Designing an antibody Fv against the iron-sulfur cluster assembly protein CyaY

The target, CyaY from Pseudomonadota: MDDDEFRRLSTAVLDAVEHQVETWFQDFDVDVEGARNGSMLTLTFVDGPVLINTQPPLHELWVAARGAGYHYRRSDGDRWRDTRTDEELSETLSRLCSELASTPLSVEIP

The starting Fv, with its heavy (H:) and light (L:) chains each numbered sequentially: VH: QVQLQQSGPELVRPGVSVKISCKGSGYDLQFSETHWVKQSHAESLEWIGVIMIIFKKENYNQKFKDKATMTVDISSSTAYLELARLTSEDSAIYYCARQGILPADGFYWGQGTLVTVSS VL: DIVMTQTPKFLLVSAGDKVTITCKASQSVYTDITWYQQKPGQSPKLLIYYAEFRATGVPDRFTGSGYGTDFTFTISTVQAEDLAVYFCQQTFFDTYTFGGGTKVEIK

Here is the predicted structure of the unmutated complex.
Amino acid sequence: MDDDEFRRLSTAVLDAVEHQVETWFQDFDVDVEGARNGSMLTLTFVDGPVLINTQPPLHELWVAARGAGYHYRRSDGDRWRDTRTDEELSETLSRLCSELASTPLSVEIP
Amino acid sequence: QVQLQQSGPELVRPGVSVKISCKGSGYDLQFSETHWVKQSHAESLEWIGVIMIIFKKENYNQKFKDKATMTVDISSSTAYLELARLTSEDSAIYYCARQGILPADGFYWGQGTLVTVSS
Amino acid sequence: DIVMTQTPKFLLVSAGDKVTITCKASQSVYTDITWYQQKPGQSPKLLIYYAEFRATGVPDRFTGSGYGTDFTFTISTVQAEDLAVYFCQQTFFDTYTFGGGTKVEIK
Repeated sequence: MDDDEFRRLSTAVLDAVEHQVETWFQDFDVDVEGARNGSMLTLTFVDGPVLINTQPPLHELWVAARGAGYHYRRSDGDRWRDTRTDEELSETLSRLCSELASTPLSVEIP
Repeated sequence: QVQLQQSGPELVRPGVSVKISCKGSGYDLQFSETHWVKQSHAESLEWIGVIMIIFKKENYNQKFKDKATMTVDISSSTAYLELARLTSEDSAIYYCARQGILPADGFYWGQGTLVTVSS
Repeated sequence: DIVMTQTPKFLLVSAGDKVTITCKASQSVYTDITWYQQKPGQSPKLLIYYAEFRATGVPDRFTGSGYGTDFTFTISTVQAEDLAVYFCQQTFFDTYTFGGGTKVEIK
């Protein structure tokens, strides 16, 4: 994966998560705010934030929540997977967002 | 620009406590990890712990759990390290260091605070 | 706690020489290794993060590599201003640990 492909794919992830968070707030009355600043997306829930940014030198997406950090790399199967546990990014974000919102939420990753 | 300014040197008797300050600028303390490091010798660095305000979380090196207390004052952008019941083994330079919650770079360091415990 | 074994402890070299410093972790730390430079009378300064990436403003002569347990830090052509103690640090486990340091002196 080259730098341009990483930028395209990682931007698509941030855009998708941002849109879903807006939908949760606007259409489902979930108490969450999204804020985007370039390559960083911050989701603010009542019980704490989820921070997501890109790490272009590593070709990774990084997530921070609840004092823990998670690193994701794109595998050959078109999925973003945790570099340590192999958990898929959608599973991690769905769990973190559901916990911090105290309601079931599902995050889809393109 | 990230800057960390620590309080001045301490010369104290054994058995007392000291509280070191670390005033930060050029960053939001709320979205930062504030670390503390002890340097006993030129070739001896020991990590004391980290405090993360936004996550309401702190981790201590077990070696320092009964010795050190990390606190922050958000309104003044100042982190504190309190060292209890000092002995000569606590004589060292103490550094604060700052990293963003999602770091691309490593630590930005304060200038260090020399603590000397005289018998 | 994870032990970081840093070698050598001392290097006496001439300007222009290649310097190689190694750190071995007692368990895998993946790529979560940071390298610091501490010049006399100064606080530590970040050189390399995530095993191989140079911090902003760090000259190209400083490089890092490795994965898992074995890590290497290199100064390709050492200069007089590189006189310092160099440290590795692992940041994968809950308690961060430093290597024992390598003092580099220039003839």

All structures and outcomes here are computed, and none has been confirmed by experiment.

Round 1. The L:D32W variant's affinity for the target is estimated to be lower than that of the starting design. L:D32, in CDR-L1, forms a salt bridge with R84 on a target loop. Tryptophan is bulky and uncharged, and the variant cannot be placed on the target with confidence. Losing the charge pair is a likely cause, and the aspartate stays.

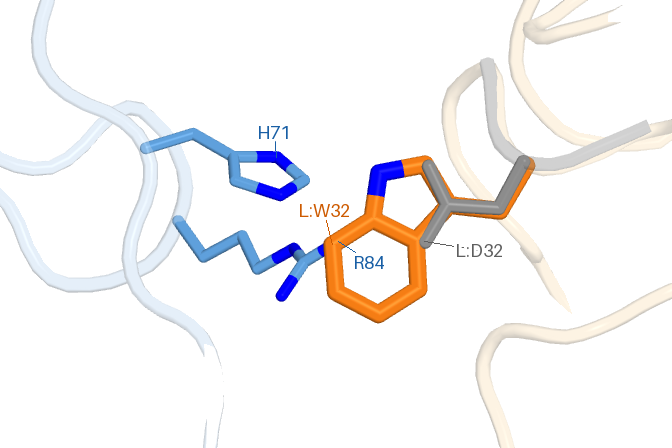
L:D32W is laid onto the earlier design's pose near target H71 and R84, with the old side chain gray, the new one orange and target residues blue. Only one of the repeated predictions is pictured each time, with dashes for its possible hydrogen bonds; only those that persist from model to model count as bonds in the text.

Round 2. With L:F92L, affinity will probably stay put. This CDR-L3 phenylalanine rests against target R84, and leucine does the same. Arginine has a hydrocarbon stem that either side chain can lie against, so the ring appears dispensable. With no clear gain, the change is not adopted.

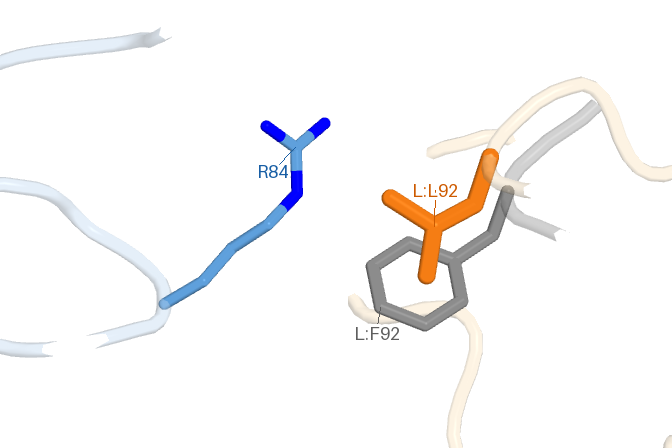
L:F92L is shown with target R84.

Round 3. Introduced into CDR-H2, H:K57R compromises the predicted affinity. The lysine only grazes target loop residues R66 and G67. Arginine keeps the positive charge on a larger, flatter group, yet the modelled binding arrangement becomes uncertain, leaving no reliable contacts to explain the loss. The lysine is retained.

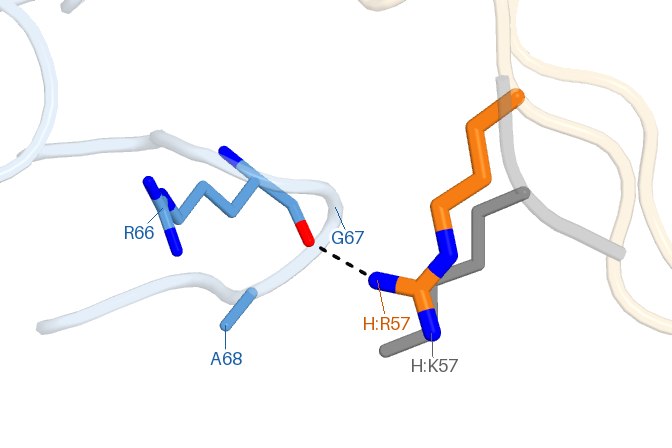
H:K57R is shown with target R66, G67 and A68.

Round 4. All told, the H:I54Y variant is expected to bind more weakly. H:I54, also in CDR-H2, sits against P49 on a target strand, a pairing of compact nonpolar side chains. With tyrosine, no dependable pose emerges. An aromatic ring may suit this spot poorly, and the starting design remains the best design so far.

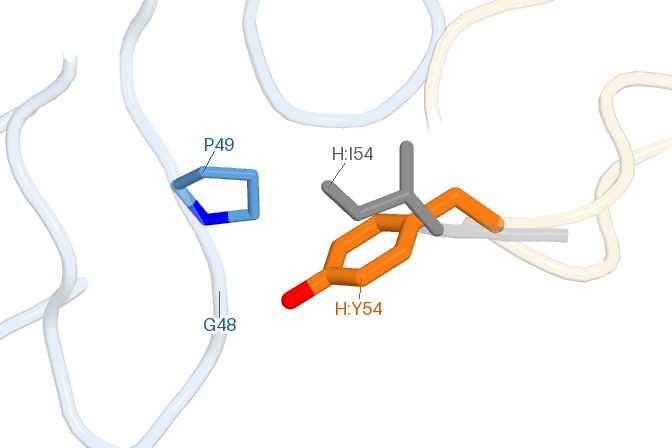
H:I54Y is shown with target G48 and P49.

Round 5. After H:P103V + H:D105E, the binder is predicted to hold the target far more tightly. Both changes lie in CDR-H3. H:P103 makes a backbone hydrogen bond to target Q55 and leans on W62, whereas valine only brushes them. Neither acid at H:105 has a steady target contact.

The gains appear elsewhere: the H:L102 backbone now bonds to Q55, H:F31 reaches target M40, and H:I54 reaches target L51. Releasing proline's backbone constraint may let the loop settle better, but neither change is tested alone, so neither can take the credit. Both are carried forward.

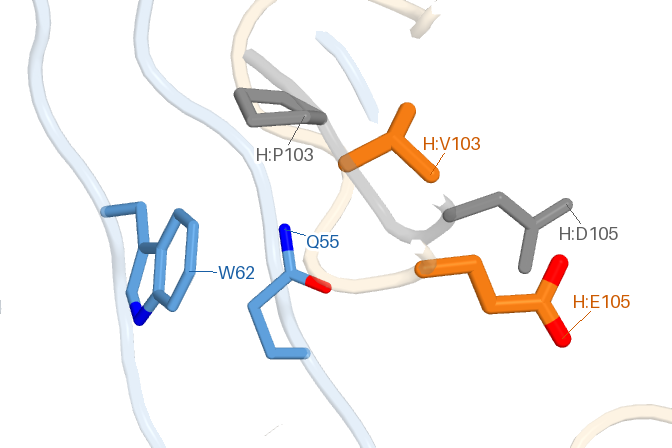
H:P103V + H:D105E is shown with target Q55 and W62.

Round 6. As a result of H:K57R + H:L102F, computed affinity falls sharply. H:L102, in CDR-H3, lies across target strand residues L51, I52, N53, W62, V63 and A64. Phenylalanine loses I52, W62 and V63, along with the backbone hydrogen bond to N53. H:F31 also leaves M40, and H:A104 leaves target L58.

The arginine does hydrogen-bond to the backbone of R66 and G67, but new bonds need not mean a better interface. Given round 3, it may share the blame. Both changes are dropped.

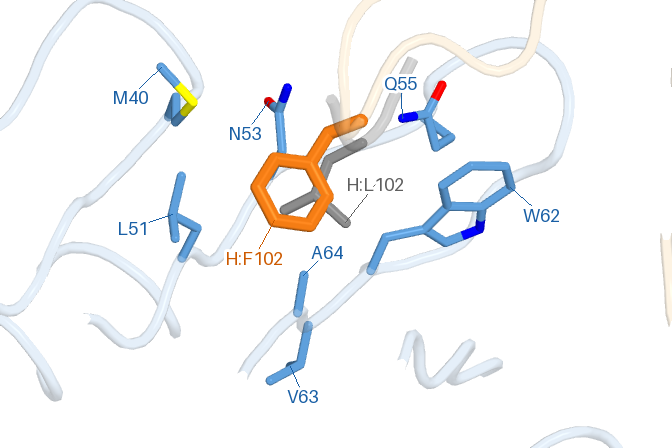
H:L102F is shown with target M40, L51, N53, Q55, W62, V63 and A64.

Round 7. The H:A104P variant's affinity is estimated to be higher than that of the best design so far. This CDR-H3 alanine touches target L58 and W62 and makes a backbone hydrogen bond to Q55. Proline gives up the bond but fits against all three residues. Elsewhere, H:M52 gains contact with target G67, while H:F31 loses M40.

Proline's ring adds nonpolar surface and restricts the backbone, which may hold the loop in a useful shape. The change is kept, so the design now has a proline one position along from where it started with one.

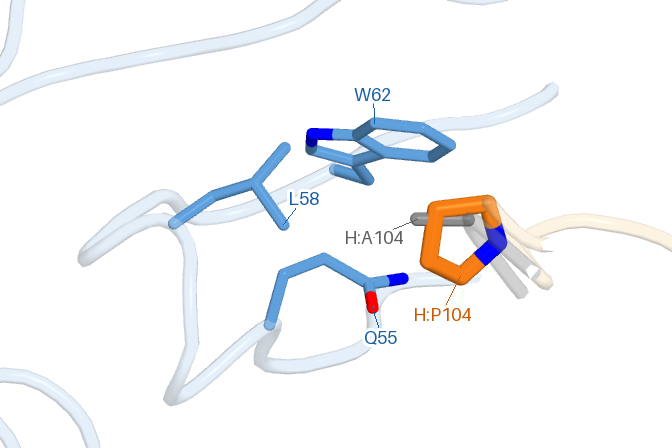
H:A104P is shown with target Q55, L58 and W62.

Round 8. With L:Y49D, affinity will probably decrease. Neither this framework tyrosine nor the aspartate touches the target consistently, so direct contacts do not explain the result. The ring may support the neighboring binding loops in a way that a small acid cannot. The tyrosine stays.

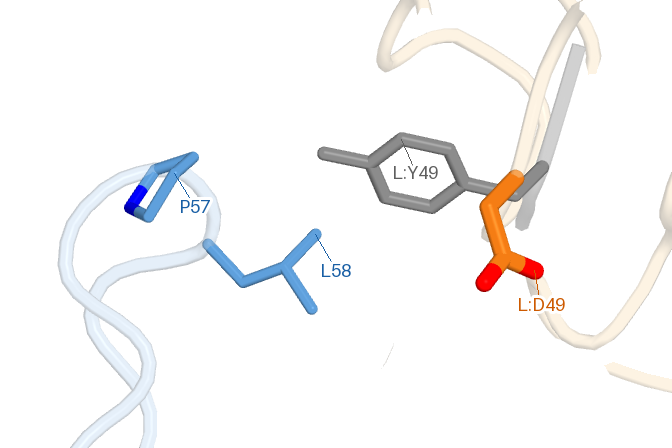
L:Y49D is shown with target P57 and L58.

Round 9. Introduced on its own, H:L102F lowers the predicted affinity. The ring keeps most of leucine's partners and the backbone bond to Q55, and it trades target V63 for M40. H:F31 also regains M40, while L:F53 loses target P57. Since the ring misses V63 here and in round 6, branched leucine probably matches this surface better than a flat aromatic does. The change is set aside.

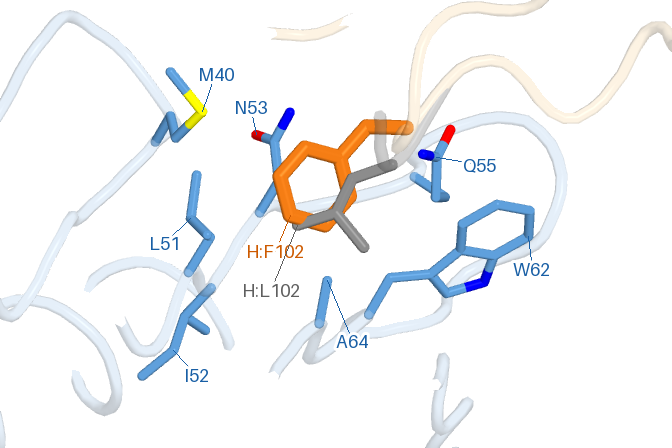
H:L102F is shown with target M40, L51, I52, N53, Q55, W62 and A64.

Round 10. All told, the L:F92L variant is expected to bind more strongly than the best design so far. Leucine again takes over the contact with target R84, and the only other difference is that H:F55 loses target L51. These contacts do not account for the gain. The same change was neutral in round 2, so its value may depend on the CDR-H3 changes made since. This time it is carried forward.

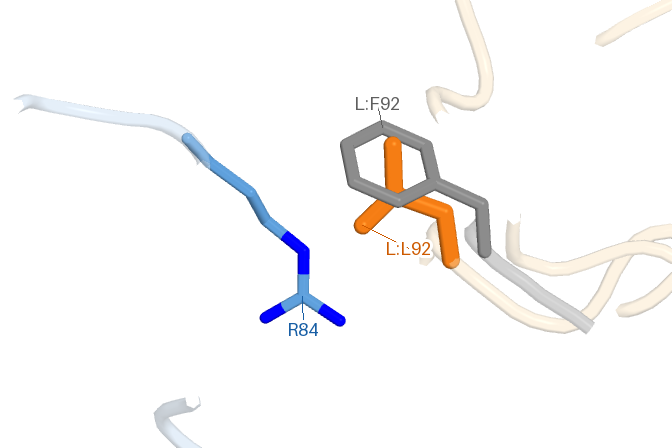
L:F92L is shown with target R84.

Round 11. After H:I54P + H:I101R, the binder is predicted to hold on far more loosely. H:I54 covers target P49 and L51, but proline hardly reaches even P49. In CDR-H3, H:I101 skims target L51 and A64, whereas arginine presses against A64 and G67. H:F31 loses L51 too, and H:L102 loses I52.

Uncovering a hydrophobic patch and placing a charge beside it could both be costly, though their effects cannot be separated here. Neither change is kept.

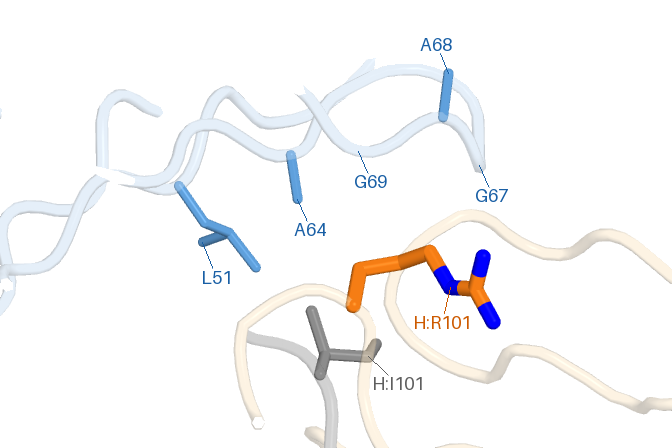
H:I101R is shown with target L51, A64, G67, A68 and G69.

Round 12. As a result of H:L102D, modelled affinity drops steeply. Aspartate preserves the backbone hydrogen bonds to target N53 and Q55, but of leucine's broad footprint only M40 remains. H:F55 regains L51 without rescuing the design. The backbone bonds are apparently not enough: a short, charged side chain is costly to bury and covers this largely nonpolar surface poorly. Leucine stays, having outperformed both a ring and an acid.

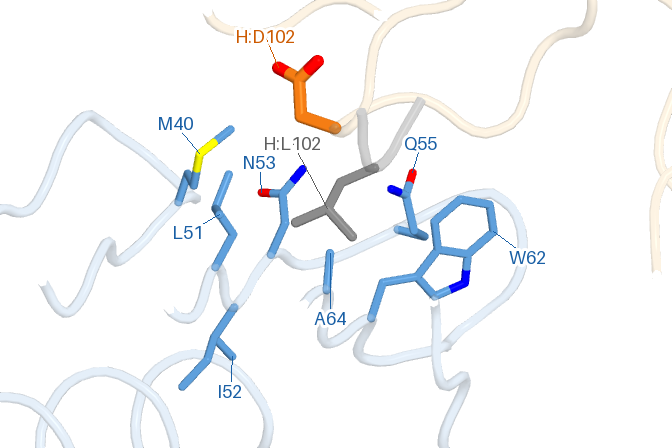
H:L102D is shown with target M40, L51, I52, N53, Q55, W62 and A64.

Round 13. The L:F53Y variant's affinity is estimated to be close to that of the best design so far. Both rings at this CDR-L2 position rest on L58 in a target helix. The added hydroxyl finds no hydrogen-bond partner on the target and seems simply to be tolerated. Phenylalanine is retained.

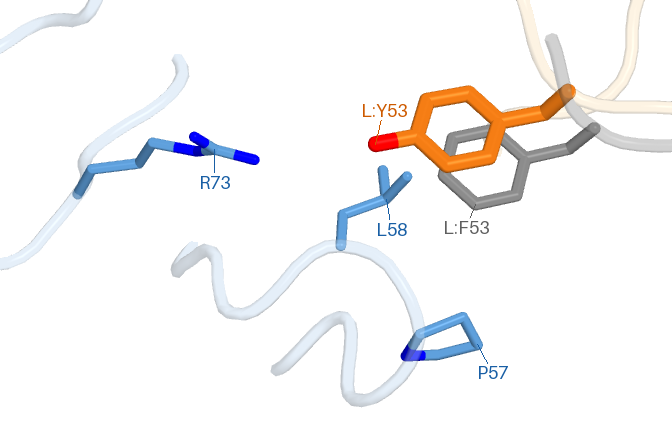
L:F53Y is shown with target P57, L58 and R73.

Round 14. With L:D32L, affinity will probably decline. Leucine exchanges the salt bridge to target R84 for contact with target H71. Two uncharged replacements of different sizes have now fared worse than aspartate, which suggests that the negative charge matters more than added nonpolar surface. The change is rejected.

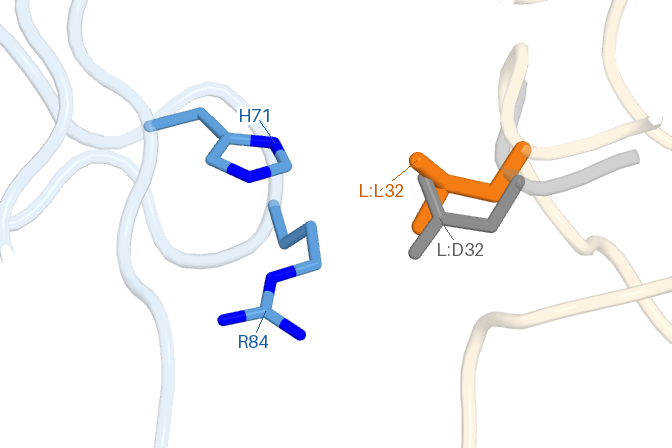
L:D32L is shown with target H71 and R84.

Round 15. Introduced into CDR-H2, H:F55Y reduces the predicted affinity. H:F55 nestles against target P49, A64, A65, R66 and G67, where a strand runs into a loop. Tyrosine keeps these contacts and adds hydrogen bonds to the backbone of A64 and A65, so the contacts alone would suggest a gain. Perhaps the bonds fail to repay the cost of stripping water from the hydroxyl. Phenylalanine stays.

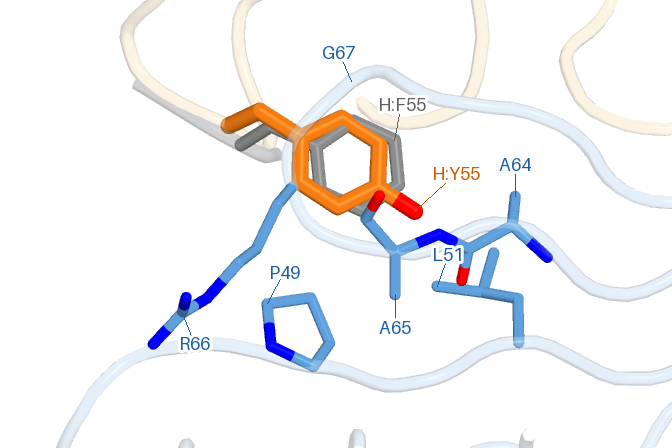
H:F55Y is shown with target P49, L51, A64, A65, R66 and G67.

Round 16. All told, the H:I54F variant is expected to bind much more weakly. Phenylalanine touches target P49 and L51 just as isoleucine does, and H:F55 even regains L51, so no missing contact explains the drop. Taken with the tyrosine of round 4, the result suggests that this position needs isoleucine's branched shape as well as its hydrophobicity. The change is discarded.

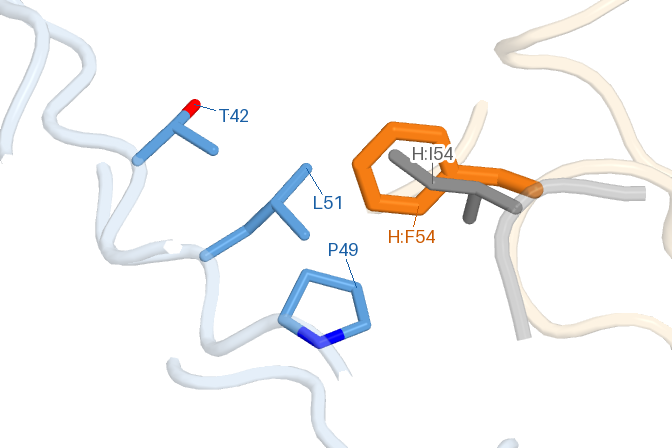
H:I54F is shown with target T42, P49 and L51.

Round 17. After H:F55L + L:Y30W, the binder's predicted grip is far looser than that of the best design so far. Leucine at H:55 keeps only target A64 from the ring's footprint. Nearby, H:M52 loses G67 and H:I54 loses P49 and L51, although H:K57 picks up G67 and H:F31 picks up M40. In CDR-L1, tryptophan keeps the tyrosine's contact with target R84 and adds T83.

The thinning of CDR-H2 contacts is a plausible cause, but the tryptophan cannot be cleared without a separate test. Neither change is adopted.

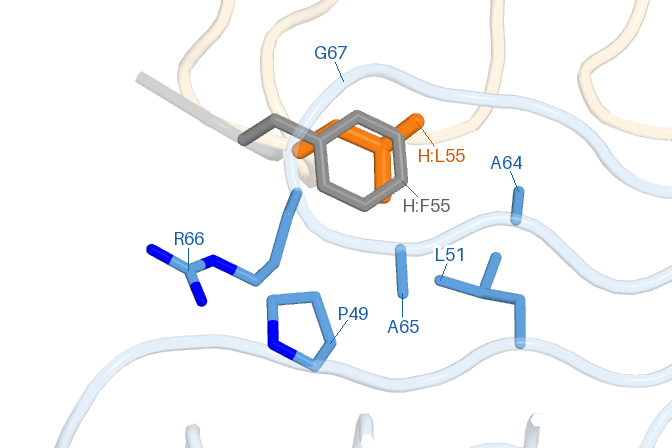
H:F55L is shown with target P49, L51, A64, A65, R66 and G67.

The best design overall comes from round 10 and carries H:P103V + H:A104P + H:D105E + L:F92L. Its interface is confidently modelled, and it is predicted to bind far more strongly than the starting design.

Its sequence: VH: QVQLQQSGPELVRPGVSVKISCKGSGYDLQFSETHWVKQSHAESLEWIGVIMIIFKKENYNQKFKDKATMTVDISSSTAYLELARLTSEDSAIYYCARQGILVPEGFYWGQGTLVTVSS VL: DIVMTQTPKFLLVSAGDKVTITCKASQSVYTDITWYQQKPGQSPKLLIYYAEFRATGVPDRFTGSGYGTDFTFTISTVQAEDLAVYFCQQTLFDTYTFGGGTKVEIK

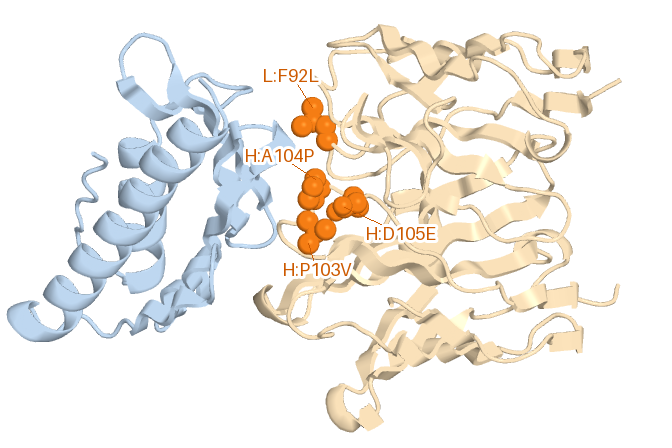
The whole final complex shows the target in pale blue and the binder in pale orange, with side chains that differ from the start as orange spheres.

On this target, the predictions favor a close nonpolar fit over the strands, held by a few polar contacts. At the center they favor leucine at H:102, covering the surface around target L51, W62 and A64 while its backbone bonds to N53 and Q55. Proline at H:104 suits Q55 and W62, and H:V103 with H:E105 is favored as a pair, apparently through indirect effects. In CDR-H2, the preference is for branched isoleucine at H:54 over P49 and L51, plain phenylalanine at H:55 against A64 through G67, and lysine at H:57 beside R66.

On the light chain, they favor aspartate at L:32 opposite target R84, flanked by L:Y30 and, with the revised CDR-H3, leucine at L:92. Either phenylalanine or tyrosine serves at L:53. L:Y50, never varied, lies against target L58, W62 and H71 and hydrogen-bonds to E60.

The predictions argue against aromatics at H:54 or H:102, an acid at H:102 or L:49, arginine at H:57, a hydroxyl on the H:55 ring, and uncharged side chains at L:32. Extra bulk or an extra hydrogen bond is no guarantee of improvement where the existing side chain already fits.